Interviewer: The target is a bacterial RidA family protein: MRTILLAVLVLSTPAFAADPLPGKKCFHLDAAGEKAIGYCQAVRIGDTLHISGSVGAGEMKVAMAHAYDEIRQTLQAHGLSFRNVVKENLYTTRLDEVIRNQDLRRKYYVDNDFPAATWVQVQRLYDPSLVVEVEVTAVFPPGK

The starting design is a 79-residue minibinder: MKEESNAEFIQRLYEEAKELSKKPPTTPAQFFYAGKALKLFENAAKQHPEAASEEQLEGYRSFLAQYERRLAEYLRKQQ

Modelled complex:
Amino acid sequence: MRTILLAVLVLSTPAFAADPLPGKKCFHLDAAGEKAIGYCQAVRIGDTLHISGSVGAGEMKVAMAHAYDEIRQTLQAHGLSFRNVVKENLYTTRLDEVIRNQDLRRKYYVDNDFPAATWVQVQRLYDPSLVVEVEVTAVFPPGK
Amino acid sequence: MKEESNAEFIQRLYEEAKELSKKPPTTPAQFFYAGKALKLFENAAKQHPEAASEEQLEGYRSFLAQYERRLAEYLRKQQ
């Protein structure tokens, strides 16, 4: 019963089209909220950690600290630091304020170990109260 | 630049949670943001328990309890 009928049933077959990306691992910092919205705080695949945008609200210095502290904890949960960050994208509704507060950002990149970086002004983030969003990509060293 | 100690980091996270507790959230995004601030403190204090003071831990529990009461009230009003 199962043998031939199931072969026809699974013809488009999990092995052909449905194989999930091997080694893809979702990490949640706040699982309830992140699952309700529908995202992972970070996704690891191979030697790369893709971190979702971390946001900040309120005064720009406070907002930036919140975003970078969230990234810090995401990196730390993987045994990484900002030294492992290779790409940074920063989105903000107030770019001049970010530029004026760039000394804060510099403190996270110890010894001026900077990533490739893009900073742009946008019209709006997910919620009107948000003023900055930072996403980074990090790389695991050999042997993890 | 001097690296921030675990105690200094925890103190900054504590202060943010304290400041956020002063203004009740009024939207889902504001609740999520305030909840993240509480989670950041909780994680840091668990990872470095020797760097968190008893006063900070007591304050955090107060902010968390207040947050949960506000969230429950908010959700009730949405019904």
């Amino acid at each position: 019963m199962r043998t031939i009928l199931l072969a026809v049933l699974v013809l488009s077959t999990p092995a052909f089209a449905a194989d999930p990306l091997p080694g893809k691992k979702c990490f949640h910092l706040d699982a309830a909220g992140e699952k309700a919205i529908g995202y992972c705080q970070a996704v690891r695949i191979g030697d790369t950690l893709h971190i979702s945008g971390s946001v900040g609200a309120g005064e720009m210095k406070v907002a930036m600290a919140h975003a970078y502290d969230e990234i810090r904890q995401t990196l730390q949960a993987h045994g990484l630091s900002f030294r492992n960050v290779v790409k940074e994208n920063l989105y903000t509704t107030r770019l001049d304020e970010v530029i004026r507060n760039q000394d804060l950002r510099r403190k996270y990149y110890v010894d001026n170990d900077f990533p490739a970086a893009t900073w742009v002004q946008v019209q709006r983030l997910y919620d009107p109260s948000l003023v900055v969003e930072v996403e980074v990509t990090a790389v695991f060293p050999p042997g993890k | 630049m001097k690296e921030e100690s675990n105690a200094e980091f925890i103190q900054r996270l504590y202060e943010e949670a304290k400041e956020l507790s002063k203004k009740p959230p009024t939207t889902p995004a504001q609740f999520f943001y305030a909840g993240k601030a509480l989670k950041l403190f909780e994680n840091a204090a668990k990872q470095h328990p020797e760097a968190a003071s008893e006063e900070q831990l007591e304050g955090y529990r107060s902010f968390l309890a207040q947050y949960e009461r506000r969230l429950a009230e908010y959700l009730r009003k949405q019904q």

How does it sit on the target?

Designer: Every structure and outcome here is a model's prediction, untested by experiment. The binder mainly uses two helices. On the first, Phe9 rests against target Asp69 and Arg72, Arg12 forms a salt bridge with that aspartate, and Glu16 hydrogen-bonds to target His66. On the second, Tyr33 also reaches that histidine, Lys36 pairs with target Glu34 and Glu70, and Leu40 and Asn43 meet target Gln73. Most of these partners lie along one target helix.

Interviewer: What happens to binding in the variant with Y33F and Q47M?

Designer: It is predicted to go up. Both changes are on the binder's second helix. Without its hydroxyl, residue 33 loses hydrogen bonds to target His66 and the Ala57 backbone, and lies against target Ala57 and Gly58. Binder Gln47 only grazes target Gln76, whereas methionine settles against target Gln73, Gln76 and Ala77. The pose shifts too, so this round alone can't divide the credit. The variant becomes the template.

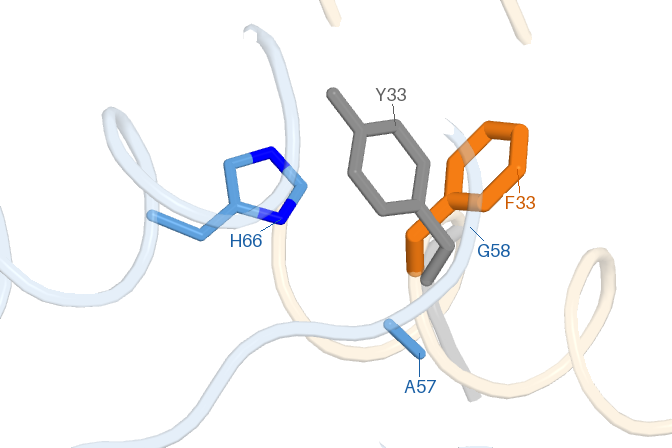
Y33F near target Ala57, Gly58 and His66, with the old binder overlaid on the new pose, the old side chain gray, the new orange and target residues blue. Here and below, any dashes link polar atoms that lie close in one sampled model; only those that persist from model to model count as bonds in the text.

Interviewer: What happens if we go with M47Q?

Designer: Predicted binding gets much weaker. Glutamine again only brushes target Gln76, and the pose shifts, costing binder Glu4 and Asn6 their hydrogen bonds to target Arg72 and Gln76. This isolates the methionine's value. Its flexible, nonpolar chain probably suits target Ala77 and the carbon portions of the nearby glutamines. Met47 stays.

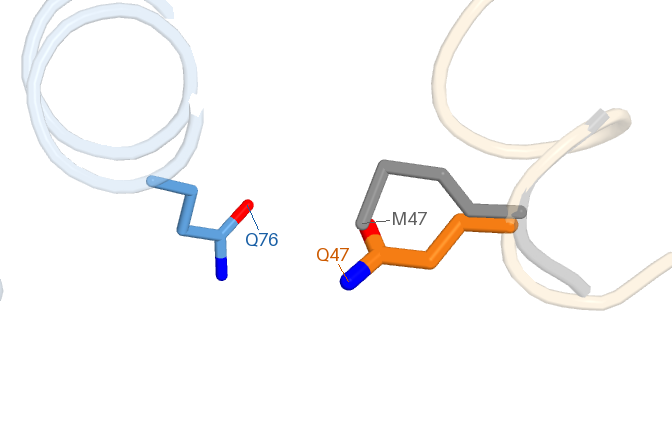
M47Q beside target Gln76, with the old binder overlaid on the new pose.

Interviewer: Does F33S render the binder less effective or more?

Designer: Far more effective, by prediction. The ring against target Ala57 and Gly58 gives way to a serine that only skims target Ala57, Val62 and His66. Elsewhere, binder Glu3 gains a salt bridge with target Arg83. Serine's own contacts don't explain so large a gain; perhaps removing bulk lets the helix seat more comfortably. Ser33 joins the template.

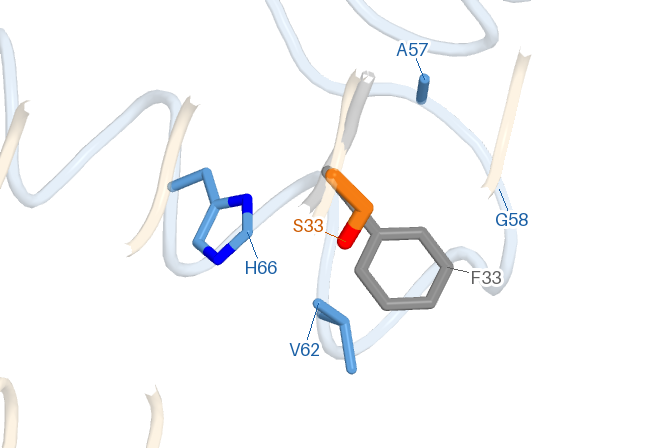
F33S among target Ala57, Gly58, Val62 and His66.

Interviewer: Does E16F weaken or strengthen binding?

Designer: It is expected to weaken it. Glu16, on the binder's first helix, leans on target His66 and hydrogen-bonds to it. Phenylalanine has no polar group to make that bond and finds no lasting contact, which probably explains the drop. The template keeps Glu16.

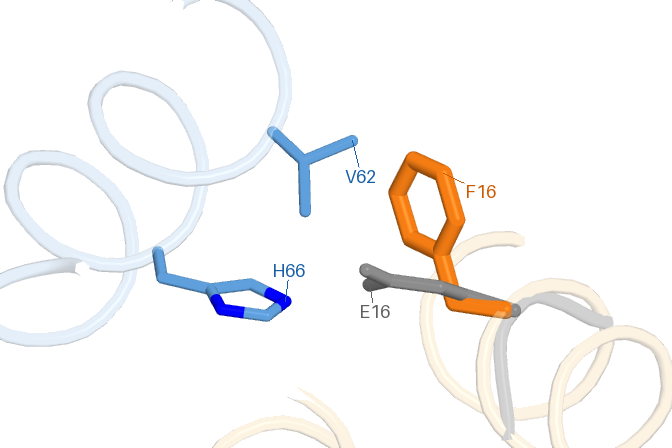
E16F near target Val62 and His66.

Interviewer: What happens to binding in the A29Y variant?

Designer: It goes down in the prediction. Ala29, early in the binder's second helix, makes a backbone hydrogen bond to target Ser129. Tyrosine touches the target loops at Gly58 and Ser129, but that bond disappears, as does binder Glu3's salt bridge. A ring may be too bulky for the close approach the backbone needs. Alanine stays.

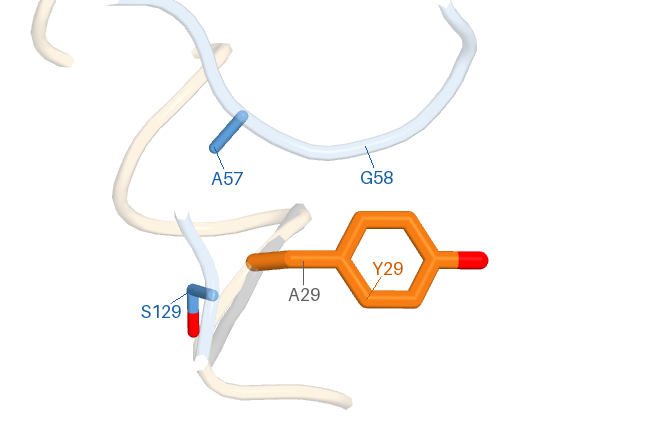
A29Y with target Ala57, Gly58 and Ser129.

Interviewer: And if we go with E3M and R12Q together?

Designer: Modelled binding gets much weaker. Glu3, in the binder's opening loop, pairs with target Arg83 and touches target Val110, while binder Arg12 pairs with target Asp69. Neither neutral replacement holds a contact. Losing two salt bridges is a plausible cause, though their shares can't be separated. Neither change is kept.

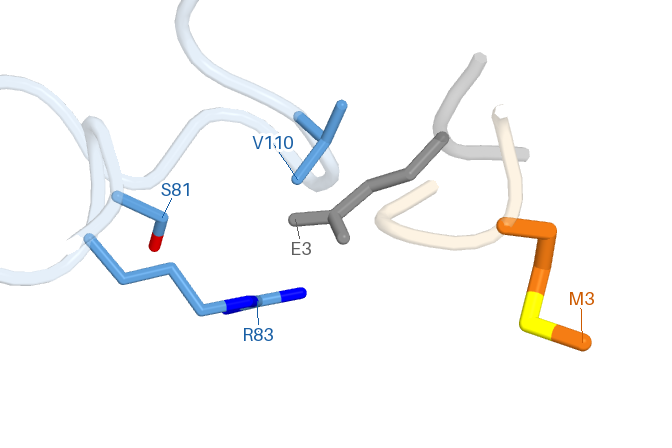
E3M near target Ser81, Arg83 and Val110.

Interviewer: Does R12E make the binder less effective or more?

Designer: Less effective, according to the model. Binder Arg12 sits near the target's similarly positive Arg72, so reversing its charge could relieve repulsion. But glutamate gives up the bridge to target Asp69 and finds no stable partner. The bridge seems to outweigh the repulsion, and the template retains arginine.

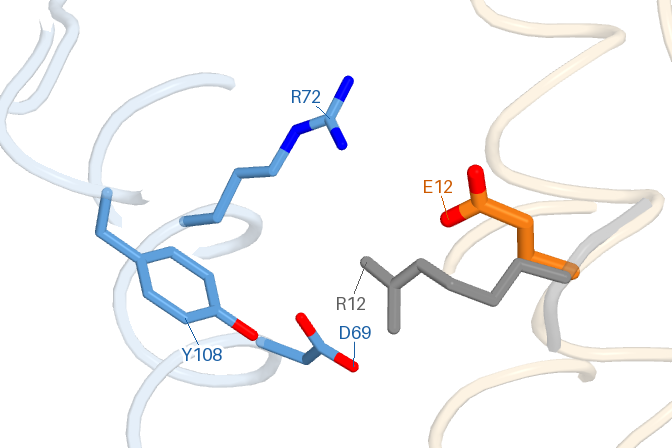
R12E with target Asp69, Arg72 and Tyr108.

Interviewer: Does M1L weaken or strengthen binding?

Designer: Neither; predicted binding is steady. The binder's first residue goes from brushing target Val110 and Asp111 to making a backbone hydrogen bond with that aspartate. Chain ends are often mobile, so a bond there may be worth little. The template is unchanged.

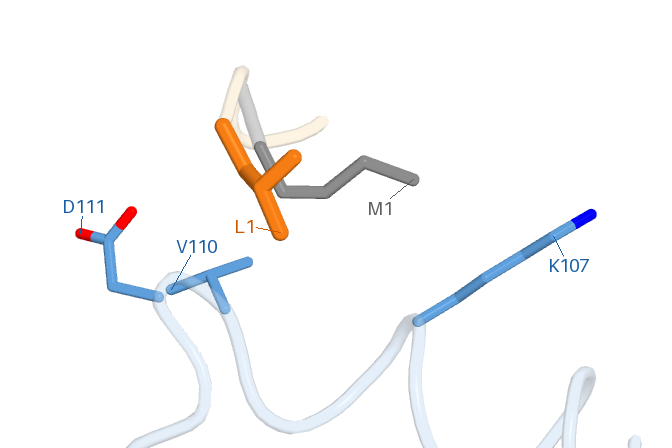
M1L near target Lys107, Val110 and Asp111.

Interviewer: What happens to binding with N6D?

Designer: It is expected to stay put. On the binder's first helix, aspartate preserves asparagine's hydrogen bond to target Gln76 and adds a salt bridge with target Arg72. That arginine already pairs with binder Glu4, which may be why another acid adds little. Asn6 remains.

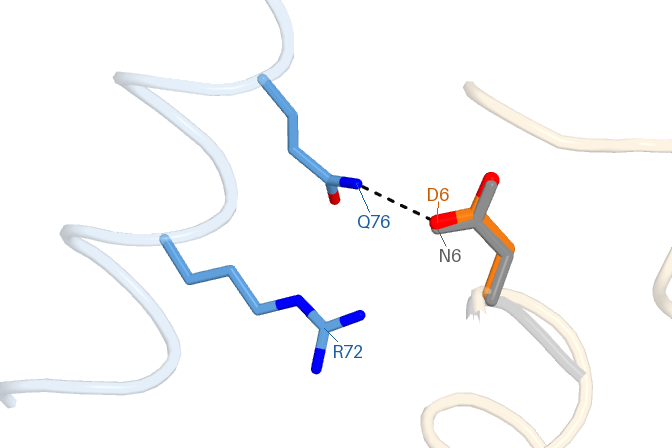
N6D beside target Arg72 and Gln76.

Interviewer: What if we go with E16K?

Designer: Computed binding gets weaker. Lysine loses the hydrogen bond to target His66 and makes only glancing contact with it and target Val62. Glutamate can accept a hydrogen bond from histidine, while charged lysine can only donate, so it may be a poor match here. The change is dropped.

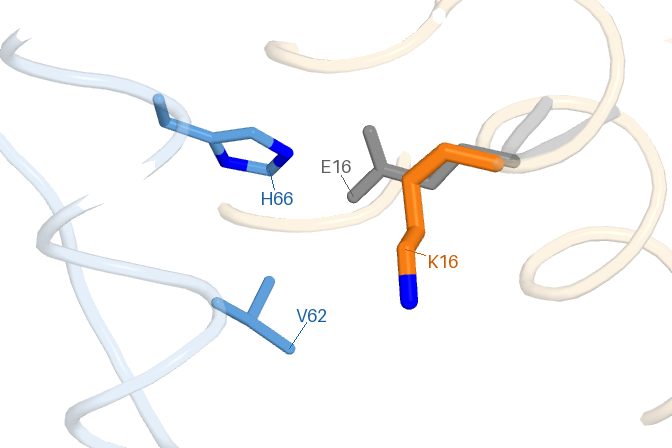
E16K near target Val62 and His66.

Interviewer: Does L40F leave the binder less effective or more?

Designer: Far less effective, the model predicts. Leu40, midway along the binder's second helix, nestles against target His66, Asp69 and Glu70. Phenylalanine keeps those contacts and the backbone bond to target Gln73, but its neighbors suffer. Binder Lys36 loses its hydrogen bond to the target's Val55 backbone and its close fit against target Glu70, and binder Glu16 no longer leans on the histidine. The rigid ring probably crowds them. Leucine stays.

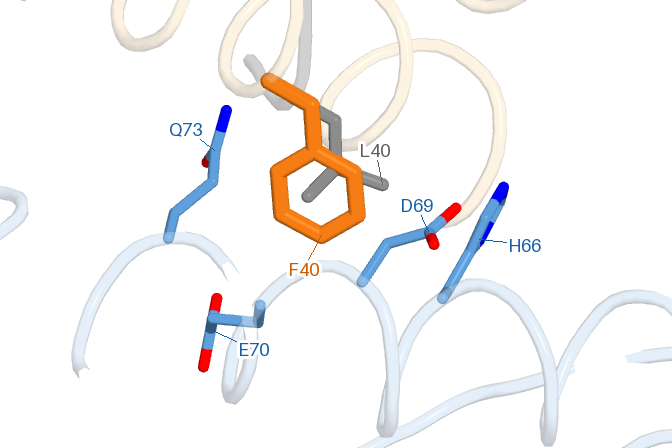
L40F against target His66, Asp69, Glu70 and Gln73.

Interviewer: Do E3V and L40M together weaken or strengthen binding?

Designer: They weaken it in the prediction. Valine loses the glutamate's contacts with target Arg83 and Val110. Methionine covers much the same patch as leucine and also lies against target Gln73, while binder Asn43 loses its hydrogen bond to that glutamine. Either change could be responsible, and neither enters the template.

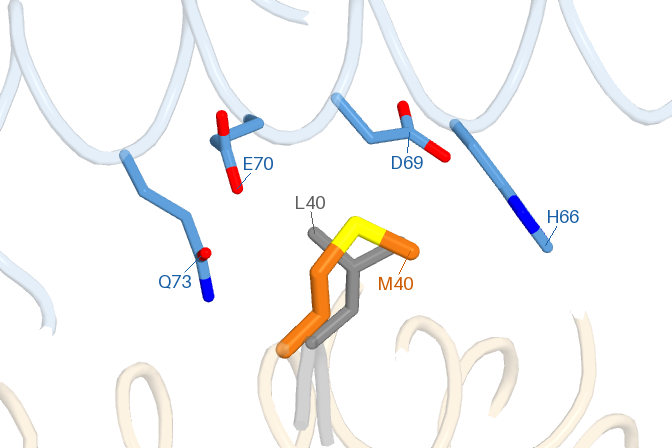
L40M against target His66, Asp69, Glu70 and Gln73.

Interviewer: What happens to binding in the N43F variant?

Designer: It is predicted to fall. Asn43, on the binder's second helix, touches target Leu29 and hydrogen-bonds to target Gln73. Phenylalanine touches both but cannot make the bond, and binder Lys36 fits less closely against target Glu70. Extra nonpolar surface apparently doesn't replace a well-placed amide, so Asn43 is retained.

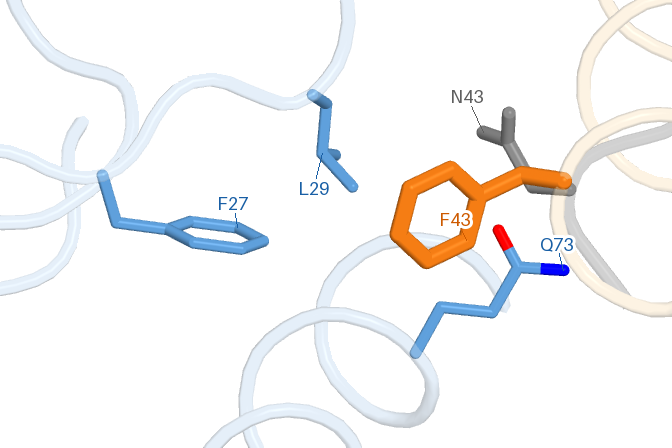
N43F with target Phe27, Leu29 and Gln73.

Interviewer: What happens if we go with R12L and A29S?

Designer: Expected binding gets much weaker. Leucine forfeits the salt bridge to target Asp69 and has no consistent contact. Serine trades alanine's backbone bond with target Ser129 for a bond to the target's Gly58 backbone. The result fits the earlier losses of binder Arg12, but serine may contribute too. The template takes neither.

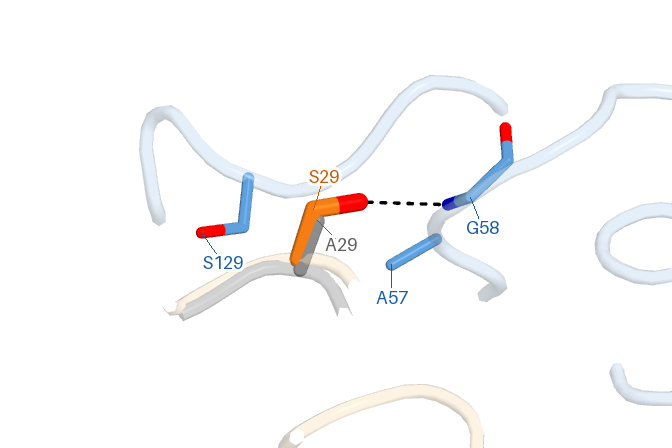
A29S with target Ala57, Gly58 and Ser129.

Interviewer: Does A29H render the binder less effective or more?

Designer: Less effective, as modelled. Like tyrosine, histidine rests on target Gly58 and Ser129 and loses the backbone hydrogen bond. This time binder Glu3's salt bridge survives, which strengthens the inference that a ring here is itself a problem. Ala29 stays.

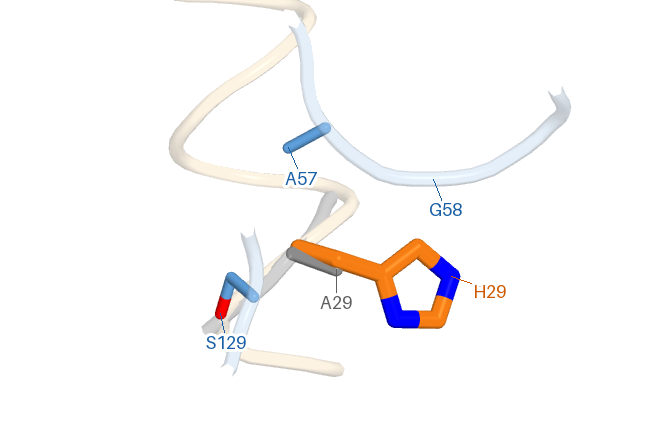
A29H with target Ala57, Gly58 and Ser129.

Interviewer: Do E16S and F32Y weaken or strengthen binding?

Designer: Neither; computed binding holds about level. Serine loses the hydrogen bond to target His66 and hardly reaches it. On the binder's second helix, tyrosine covers target Val55, Ala57 and Leu130, just as phenylalanine does. Binder Leu13 and Ala29 gain close contact with target Asp69 and Ser129, respectively. Gains may offset a loss, or a small residue at position 16 may simply be tolerated better than a large one. The template stands.

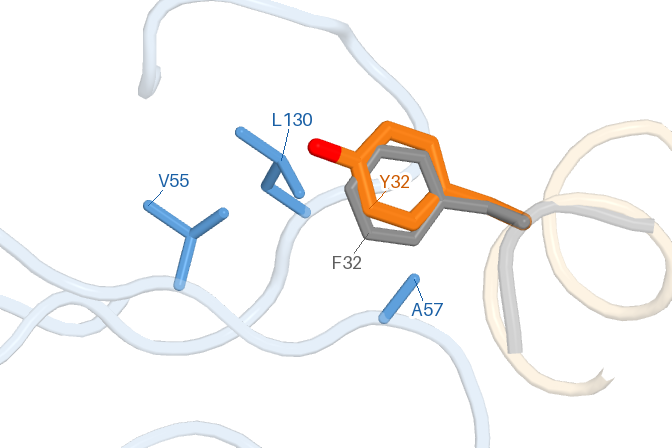
F32Y against target Val55, Ala57 and Leu130.

Interviewer: What happens to binding in the A37L variant?

Designer: It is predicted to stay about the same. At this spot on the binder's second helix, alanine and leucine both just graze target His66, and with leucine, binder Glu16 sits less snugly against that histidine. The added bulk seems to find nothing useful to fill, and isn't kept.

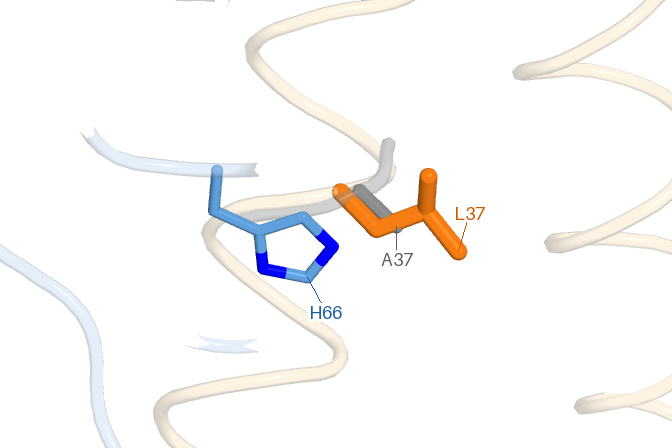
A37L beside target His66.

Interviewer: Which design comes out best overall?

Designer: The template from the third round, carrying Y33S and Q47M relative to the start. Its predicted binding is far better than the starting design's, and its interface is modelled with confidence.

Its sequence is: MKEESNAEFIQRLYEEAKELSKKPPTTPAQFFSAGKALKLFENAAKMHPEAASEEQLEGYRSFLAQYERRLAEYLRKQQ

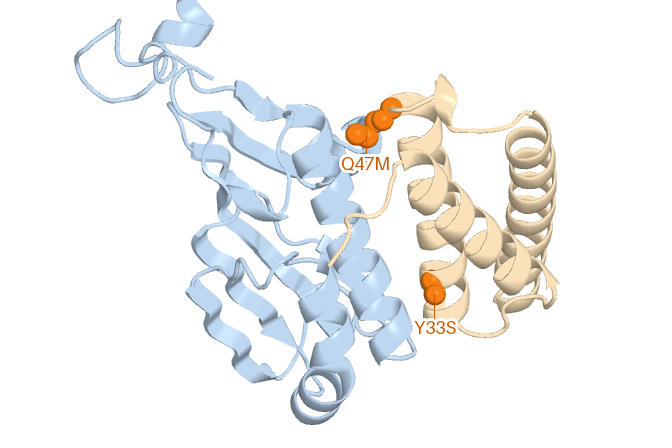
The final complex, with the target pale blue, the binder pale orange and the side chains from Y33S and Q47M as orange spheres.

Interviewer: So what does this target want from a binder?

Designer: The predictions favor a close fit along the target helix from His66 to Ala77. On the binder, that means methionine at 47 to cover target Gln73, Gln76 and Ala77, leucine at 40 in the middle, and a small serine at 33. An aromatic residue at 32 covers the target's nonpolar Val55, Ala57 and Leu130.

Around these, they favor matched polar partners: binder Arg12 for target Asp69, binder Asn43 for target Gln73, and binder Glu16 for target His66, although serine at 16 is tolerated alongside F32Y. Binder Glu3 looks useful opposite target Arg83, but is only ever replaced together with another change. Binder Lys36 bridges to target Glu70, though no round varies it.

They disfavor giving up Arg12, returning to glutamine at 47, and putting lysine at 16. They also disfavor the rings tried at binder positions 16, 29, 33, 40 and 43. On this surface, a bigger side chain can touch more of the target and still lower predicted binding, probably because it disturbs the fit and the hydrogen bonds around it.